Side-chain substitutions in a minibinder against a bacterial HTH HARE-type domain-containing protein

The target is a bacterial HTH HARE-type domain-containing protein.

Target sequence: MEFLDAALTVLGEEGRPLHWTVVQDLALRRGYLDPFAQRDIRKHLLAALARGVRDERVLRHGKGVFALAGTPPTPEGPKGMA

Starting binder sequence: GGPEVPFSARQQASIDEMWRDIERYFRKNGIDSGGTEDDPVAYERASRAFTMLQDEFVAKFRAQ

A model of the two together, with the target as the first chain:
């Protein structure tokens, strides 16, 4: 799965704003990204989220927190461990 | 989109170990995992550590 597709899938499944490190953690654990084949995952995921914001598919809630366009504001959740 | 390609039991166990190792390393060394917009130094530190640990993990997995 490509990085933006993986991010959109995770954000859709959770239905709330997520820190990008949580998006990364869930995408890797759920098998949407392949840690055996893909390098620079943190960099590529952030670039994909930025692209999603530019294309108005993703909303940025500040400080690395993202949501699908149209997601209601909620308190920020904790960061992912990595 | 339907279900993603599942990892084998061996791959899943290795991914779980990678995450535990990364979490342990970050906690032990006081690494902030998510300093992007406000702290590029913290971001780079975490990114270098993640890449190093991922490369080590992949090498260990492939050696089995």
């Amino acid at each position: 799965m490509e990085f933006l597709d993986a991010a959109l899938t995770v954000l859709g499944e959770e239905g709330r704003p997520l820190h990008w490190t949580v998006v990364q953690d869930l995408a890797l654990r759920r098998g949407y990204l392949d840690p055996f084949a893909q390098r620079d995952i943190r960099k590529h995921l952030l670039a994909a989220l930025a692209r999603g914001v530019r294309d108005e598919r993703v909303l940025r809630h500040g400080k690395g927190v993202f949501a699908l366009a149209g997601t209601p504001p909620t308190p920020e959740g904790p960061k992912g461990m990595a | 989109g339907g279900p993603e390609v599942p990892f084998s039991a061996r791959q899943q166990a290795s991914i779980d170990e990678m995450w535990r190792d990364i979490e342990r390393y970050f906690r032990k060394n006081g690494i902030d995992s998510g300093g992007t917009e406000d702290d590029p130094v913290a971001y780079e530190r975490a990114s270098r550590a993640f890449t190093m640990l991922q490369d080590e993990f992949v090498a260990k997995f492939r050696a089995q």

All structures and outcomes described here are computed predictions, not experimental measurements.

1. Bearing the Phe57 to Met mutation in helix 2, the binder is predicted to bind much more strongly. Phe57 rests against target Phe36, whereas methionine reaches both Pro35 and Phe36 of that target loop, probably because a flexible nonpolar chain fits the two rings better. Binder Phe7 also gains target Pro35, while binder Met18 loses it. This mutant becomes the template, the design on which further mutations are made.

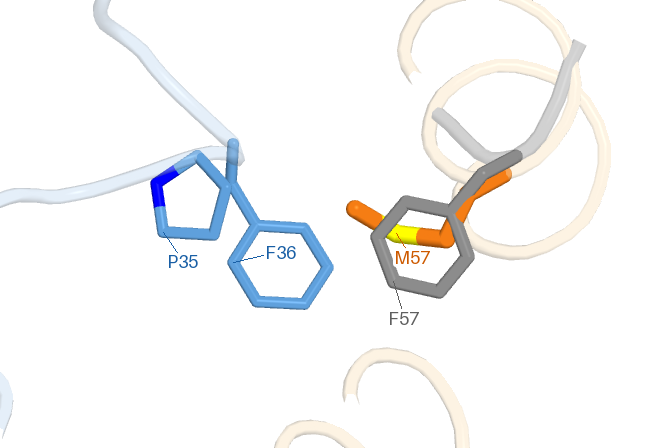
Phe57 to Met beside target Pro35 and Phe36, with the old side chain gray, the new one orange and target residues blue. Only one of the repeated predictions is pictured each time, with dashes for its possible hydrogen bonds; a bond that most other predictions lack is treated as absent in the text.

2. Gln12 to Met in helix 1, with Tyr43 to His in helix 2, greatly weakens predicted binding. Either residue at position 12 only grazes target Arg29. Tyr43 covers target Trp20 and Leu46, but the smaller, more polar histidine keeps only Leu46. Reduced nonpolar burial may be responsible, although neither mutation is tested alone.

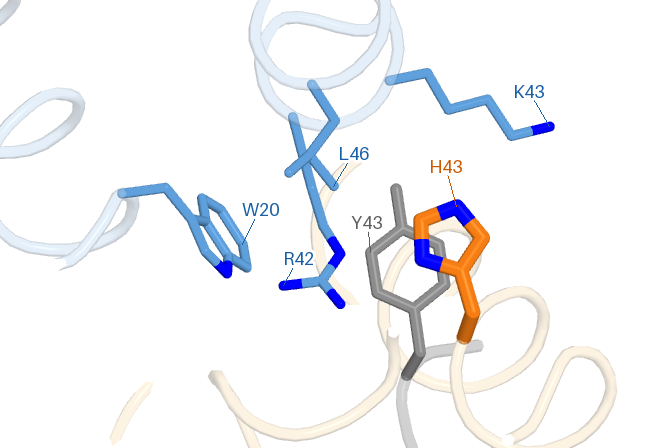
Tyr43 to His with target Trp20, Arg42, Lys43 and Leu46.

3. If Ser47 to Asn and Thr51 to Asn are introduced into helix 2, binding is expected to improve. Asn47 preserves serine's hydrogen bond to target Arg42. Thr51 scarcely meets target Arg39, while Asn51 hydrogen-bonds to target Asp40. The added bond plausibly helps, but the credit belongs to the pair, and both enter the template.

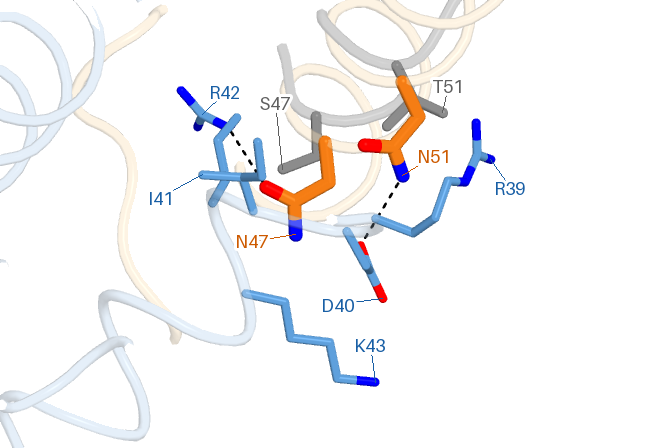
Ser47 to Asn and Thr51 to Asn with target residues Arg39 through Lys43.

4. With Gly34 to Thr in the central loop and Ala46 to Trp in helix 2, the binder is predicted to bind far less strongly. Gly34 lies close to target His19, Trp20, Thr21 and Lys79, and Ala46 to target Arg42. Larger residues may not fit here, but the mutant cannot be placed reliably, so its contacts are unknown.

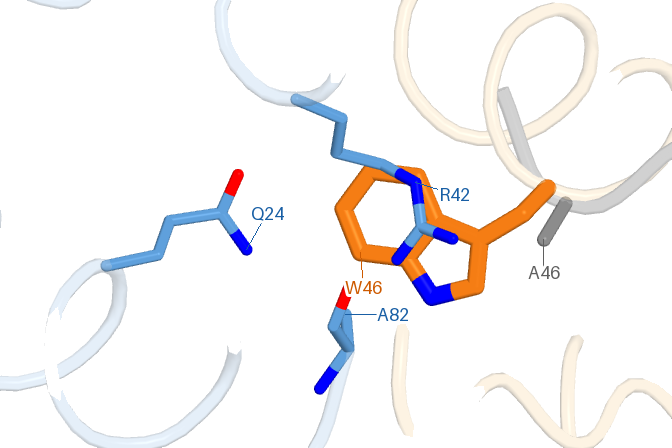
Ala46 to Trp, laid onto the template's pose, with target Gln24, Arg42 and Ala82.

5. Asp55 to Val and Phe61 to Met, both in helix 2, sharply weaken modelled binding. Valine cannot replace the salt bridge from Asp55 to target Arg39, while Met61 still touches target Phe36. The lost charge pair is a likely cost, and removing the aromatic ring may add to it.

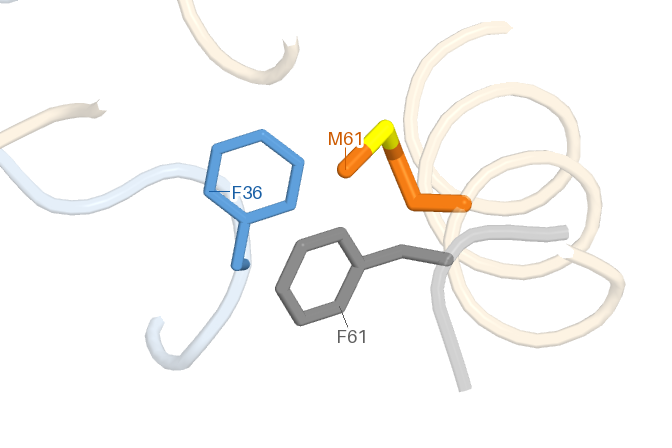
Phe61 to Met beside target Phe36.

6. If helix 2 receives Phe50 to Tyr and Phe61 to Leu, binding is expected to weaken greatly. Tyr50 stays against target Gln24 and Arg42 and adds a hydrogen bond to the former, but loses target Ala82. Leu61 remains on target Phe36. The new bond may not repay the cost of burying a hydroxyl or of losing the ring at position 61.

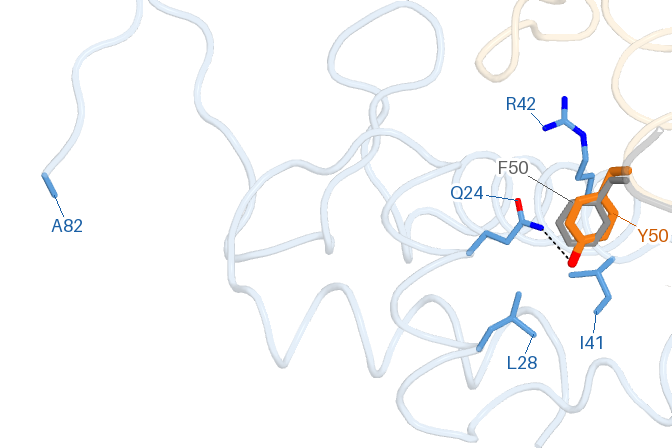
Phe50 to Tyr with target Gln24, Leu28, Arg42 and Ala82.

7. Carrying Asp32 to Gln and Ser33 to Ile in its central loop, the binder has much lower predicted affinity. Gln32 gives up a marginal contact with target Lys79. Ile33 keeps the backbone hydrogen bond to target Arg42, but loses serine's bond to the target Gly80 backbone and its contact with target Ala82. A looser hold on the target's C-terminal tail may contribute.

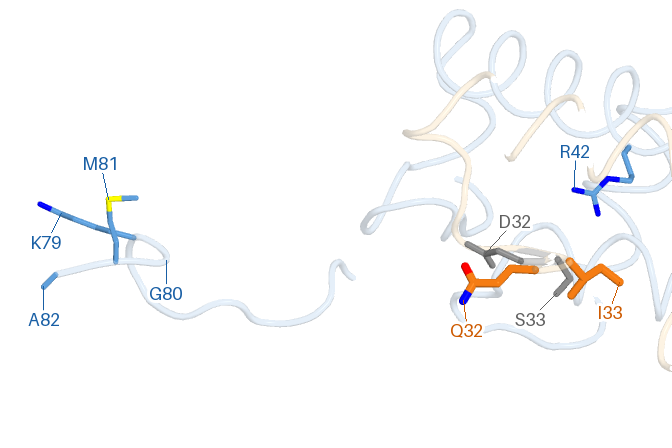
Ser33 to Ile and Asp32 to Gln with target Arg42 and Lys79 through Ala82.

8. Phe50 to Trp and Phe61 to Tyr together weaken computed binding. Trp50 retains target Gln24 and Arg42 and exchanges target Ala82 for Leu28, while Tyr61 still lies on target Phe36. Both positions remain aromatic, which suggests that ring size or polarity also matters at one or both.

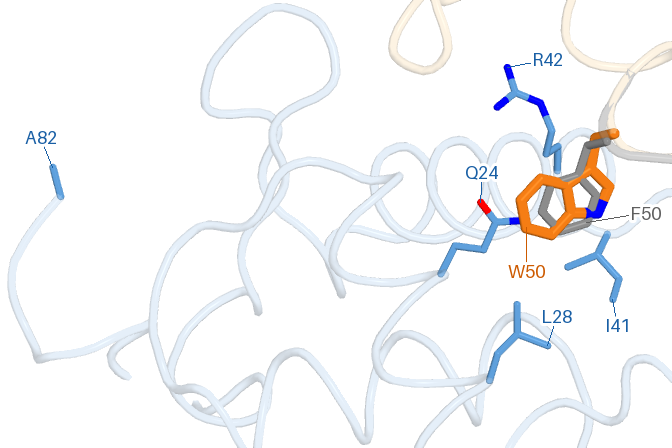
Phe50 to Trp with target Gln24, Leu28, Arg42 and Ala82.

9. If the loop mutations Phe7 to Gly and Asp38 to Ala are introduced, predicted binding falls steeply. Phe7 spreads across target Gly31, Asp34, Pro35 and Phe36, and glycine keeps none of these contacts. Alanine removes only a glancing contact with target Lys63, so the missing ring is the likelier cause.

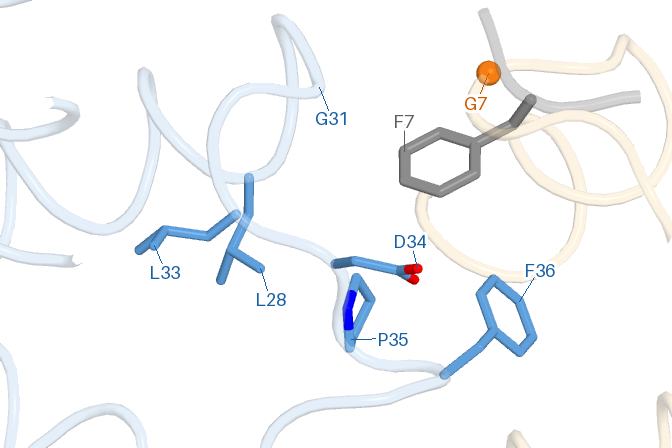
Phe7 to Gly with target Gly31, Asp34, Pro35 and Phe36.

10. Bearing Ser33 to Met alone, the binder is predicted to bind less strongly. The backbone bond to target Arg42 survives, but methionine has no hydroxyl for target Gly80 and also leaves target Ala82. Binder Trp19, Phe26 and Phe50 lose their contacts with the tail too, which may explain the decline in this template.

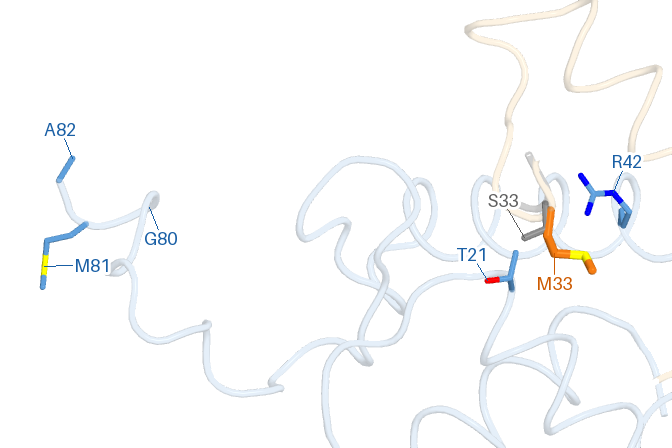
Ser33 to Met with target Thr21, Arg42, Gly80 and Ala82.

11. Ile15 to Trp in helix 1, combined with Asp32 to Gln, greatly weakens predicted binding. Ile15 sits against target Pro35 and Phe36. Tryptophan reaches target Leu28 and hydrogen-bonds to target Asp25, but loses Phe36, and binder Phe7 and Trp19 shed contacts, suggesting crowding. Gln32 again loses the faint contact with target Lys79 and may share the blame.

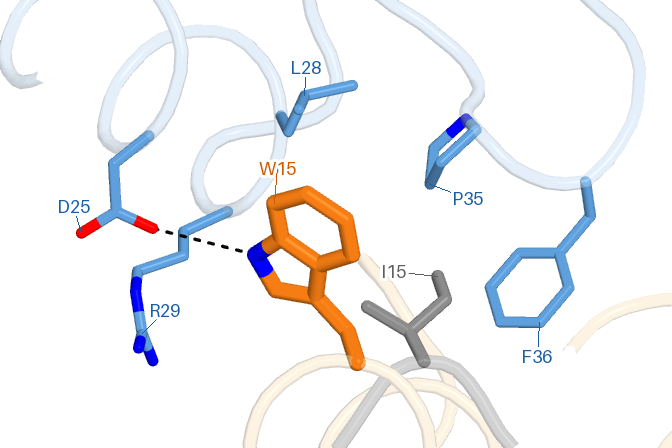
Ile15 to Trp with target Asp25, Leu28, Pro35 and Phe36.

12. If Ser33 to Pro is introduced, binding is expected to weaken. Like methionine, proline maintains the backbone bond to target Arg42 while giving up target Gly80 and Ala82. Serine's small polar side chain therefore appears useful in this template.

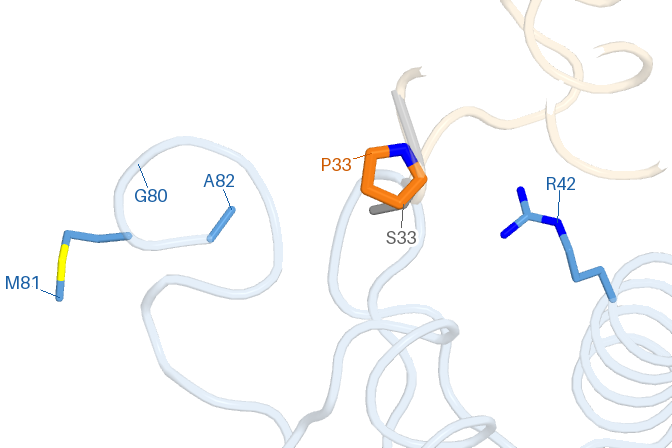
Ser33 to Pro with target Arg42 and Gly80 through Ala82.

13. With Ser33 to Glu and Phe50 to Glu, the binder is modelled to bind much less strongly. Glu33 trades all of serine's contacts for a backbone bond to target Trp20. Glu50 forms a salt bridge with target Arg42 but leaves target Gln24 and Ala82, and binder Asn47 loses its bond to that arginine. The charge pair seemingly cannot replace the lost packing and hydrogen bonds.

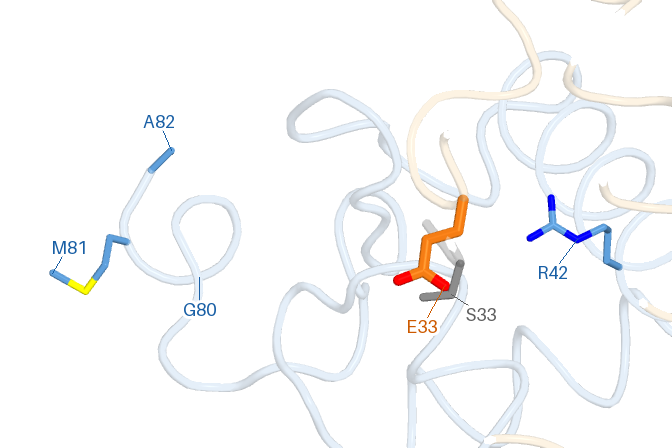
Ser33 to Glu with target Arg42 and Gly80 through Ala82.

14. Glu37 to Ser in the central loop, with Asp55 to Ser, weakens predicted binding. Glu37 only brushes target Leu46, whereas Asp55 pairs with target Arg39, and neither serine makes a lasting contact. As in mutant 5, the result is consistent with a need for negative charge at position 55.

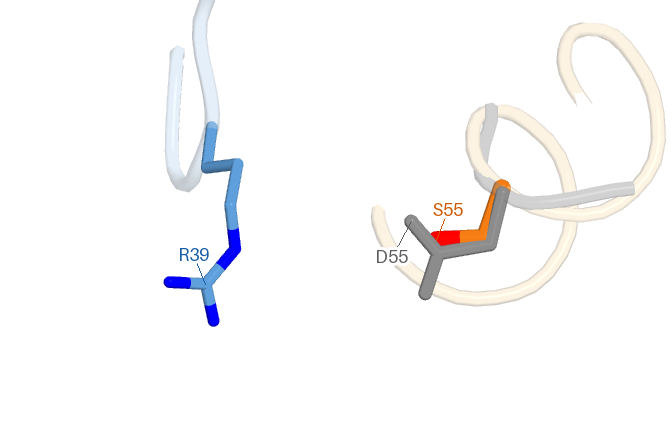
Asp55 to Ser beside target Arg39.

15. If Glu4 to Thr in the N-terminal loop and Gln11 to Arg in helix 1 are introduced, computed binding becomes far weaker. Thr4 loses glutamate's contacts with target Met1, Gly31 and Tyr32. Arg11 stays on target Phe36 and gains a salt bridge to target Asp34, yet binder Phe7 withdraws from target Gly31, Asp34 and Pro35. The disturbed packing probably outweighs the new bridge.

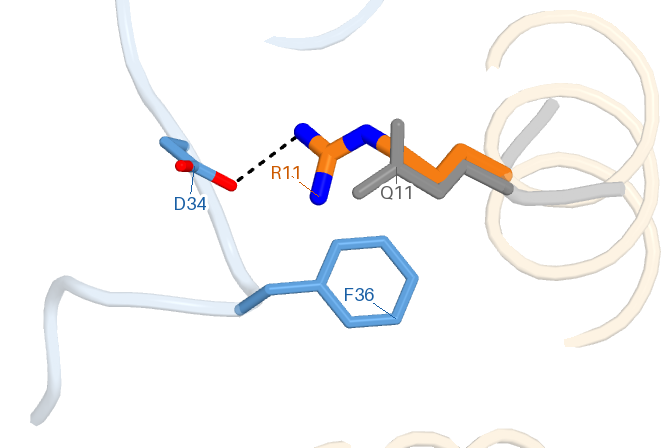
Gln11 to Arg with target Asp34 and Phe36.

16. Bearing Thr36 to Asp in the central loop, the binder is predicted to bind about as strongly as before. Packing against target Leu46 gives way to a salt bridge with target Lys63, and the two may roughly cancel. The template keeps threonine.

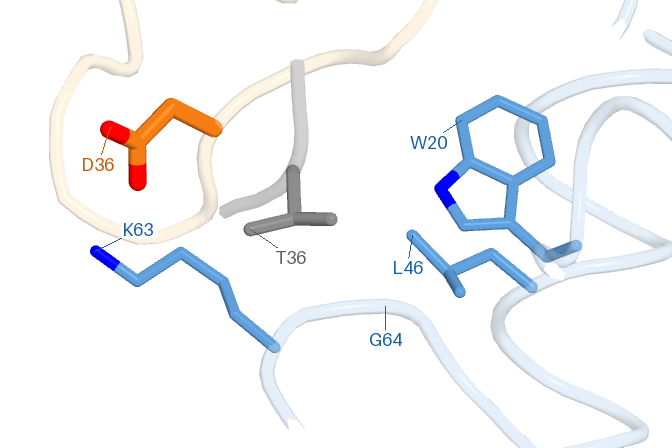
Thr36 to Asp with target Trp20, Leu46 and Lys63.

17. Glu37 to Val, with Val58 to Leu in helix 2, weakens modelled binding. Val37 loses a slight contact with target Leu46, and Leu58 touches target Phe36 just as valine does. These small differences do not explain the result.

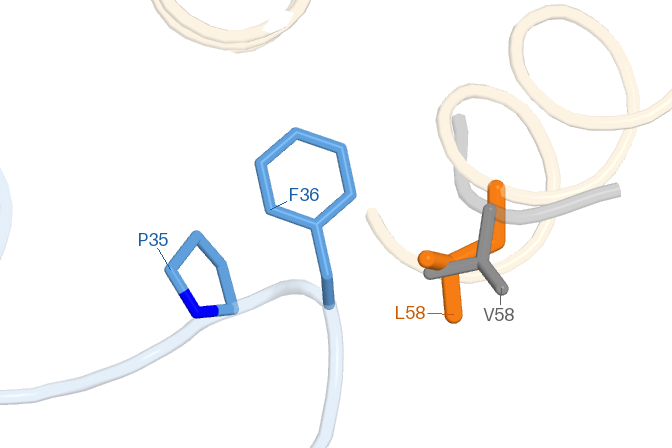
Val58 to Leu with target Pro35 and Phe36.

18. If Trp19 to Leu in helix 1 is introduced together with Ser33 to Met, binding is expected to improve. Trp19 touches target Asp25, Leu28 and Met81, whereas leucine settles on target Leu28 and Arg29. Met33 leaves the tail for target Thr21 and keeps its backbone bond to target Arg42. Binder Gln12, Ile15 and Met18 gain contacts with target Arg29, Leu28 and Pro35, respectively. Since Met33 alone is unfavorable, Leu19 makes the difference in this pairing, perhaps by letting helix 1 sit closer. Both mutations are retained.

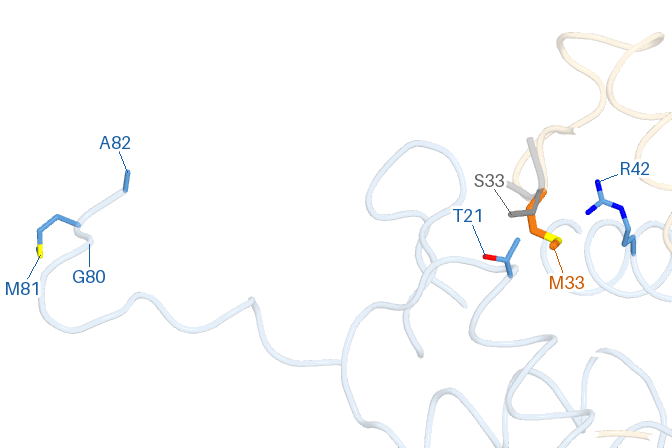
Ser33 to Met with target Thr21, Arg42 and Gly80 through Ala82.

Mutant 18 is the best design overall, with far stronger predicted binding than the start and a confidently modelled interface. It carries Trp19 to Leu, Ser33 to Met, Ser47 to Asn, Thr51 to Asn and Phe57 to Met.

Final binder sequence: GGPEVPFSARQQASIDEMLRDIERYFRKNGIDMGGTEDDPVAYERANRAFNMLQDEMVAKFRAQ

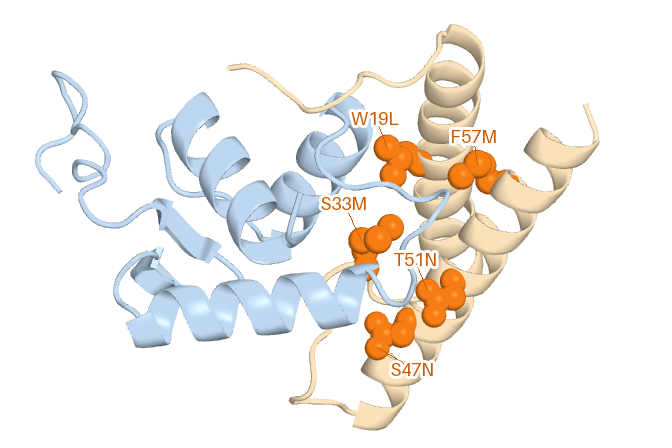
The final complex, with the target pale blue, the binder pale orange and side chains that differ from the start as orange spheres.

The predictions favor a largely nonpolar enclosure for target Pro35 and Phe36, built from binder Phe7, Ile15, Met18, Met57, Val58 and Phe61. Flexible methionine at position 57 is the clearest single preference. Beside this patch they favor polar partners: binder Asp55 for target Arg39, Asn51 for target Asp40, Asn47 for target Arg42, and Gln54 for the target backbone at Pro35 and Gln38. Binder Phe50 supplies a plain aromatic ring against target Gln24 and Arg42.

Within the binder, serine is preferred at position 33 while Trp19 is present, but Leu19 with Met33 is better still, so contact with the target's tail appears dispensable. The predictions discourage added bulk at binder positions 15, 34 and 46, replacing the phenylalanines at 7, 50 and 61, neutralizing Asp55, and gaining a salt bridge at the expense of aromatic packing, although these cautions rest on paired mutations.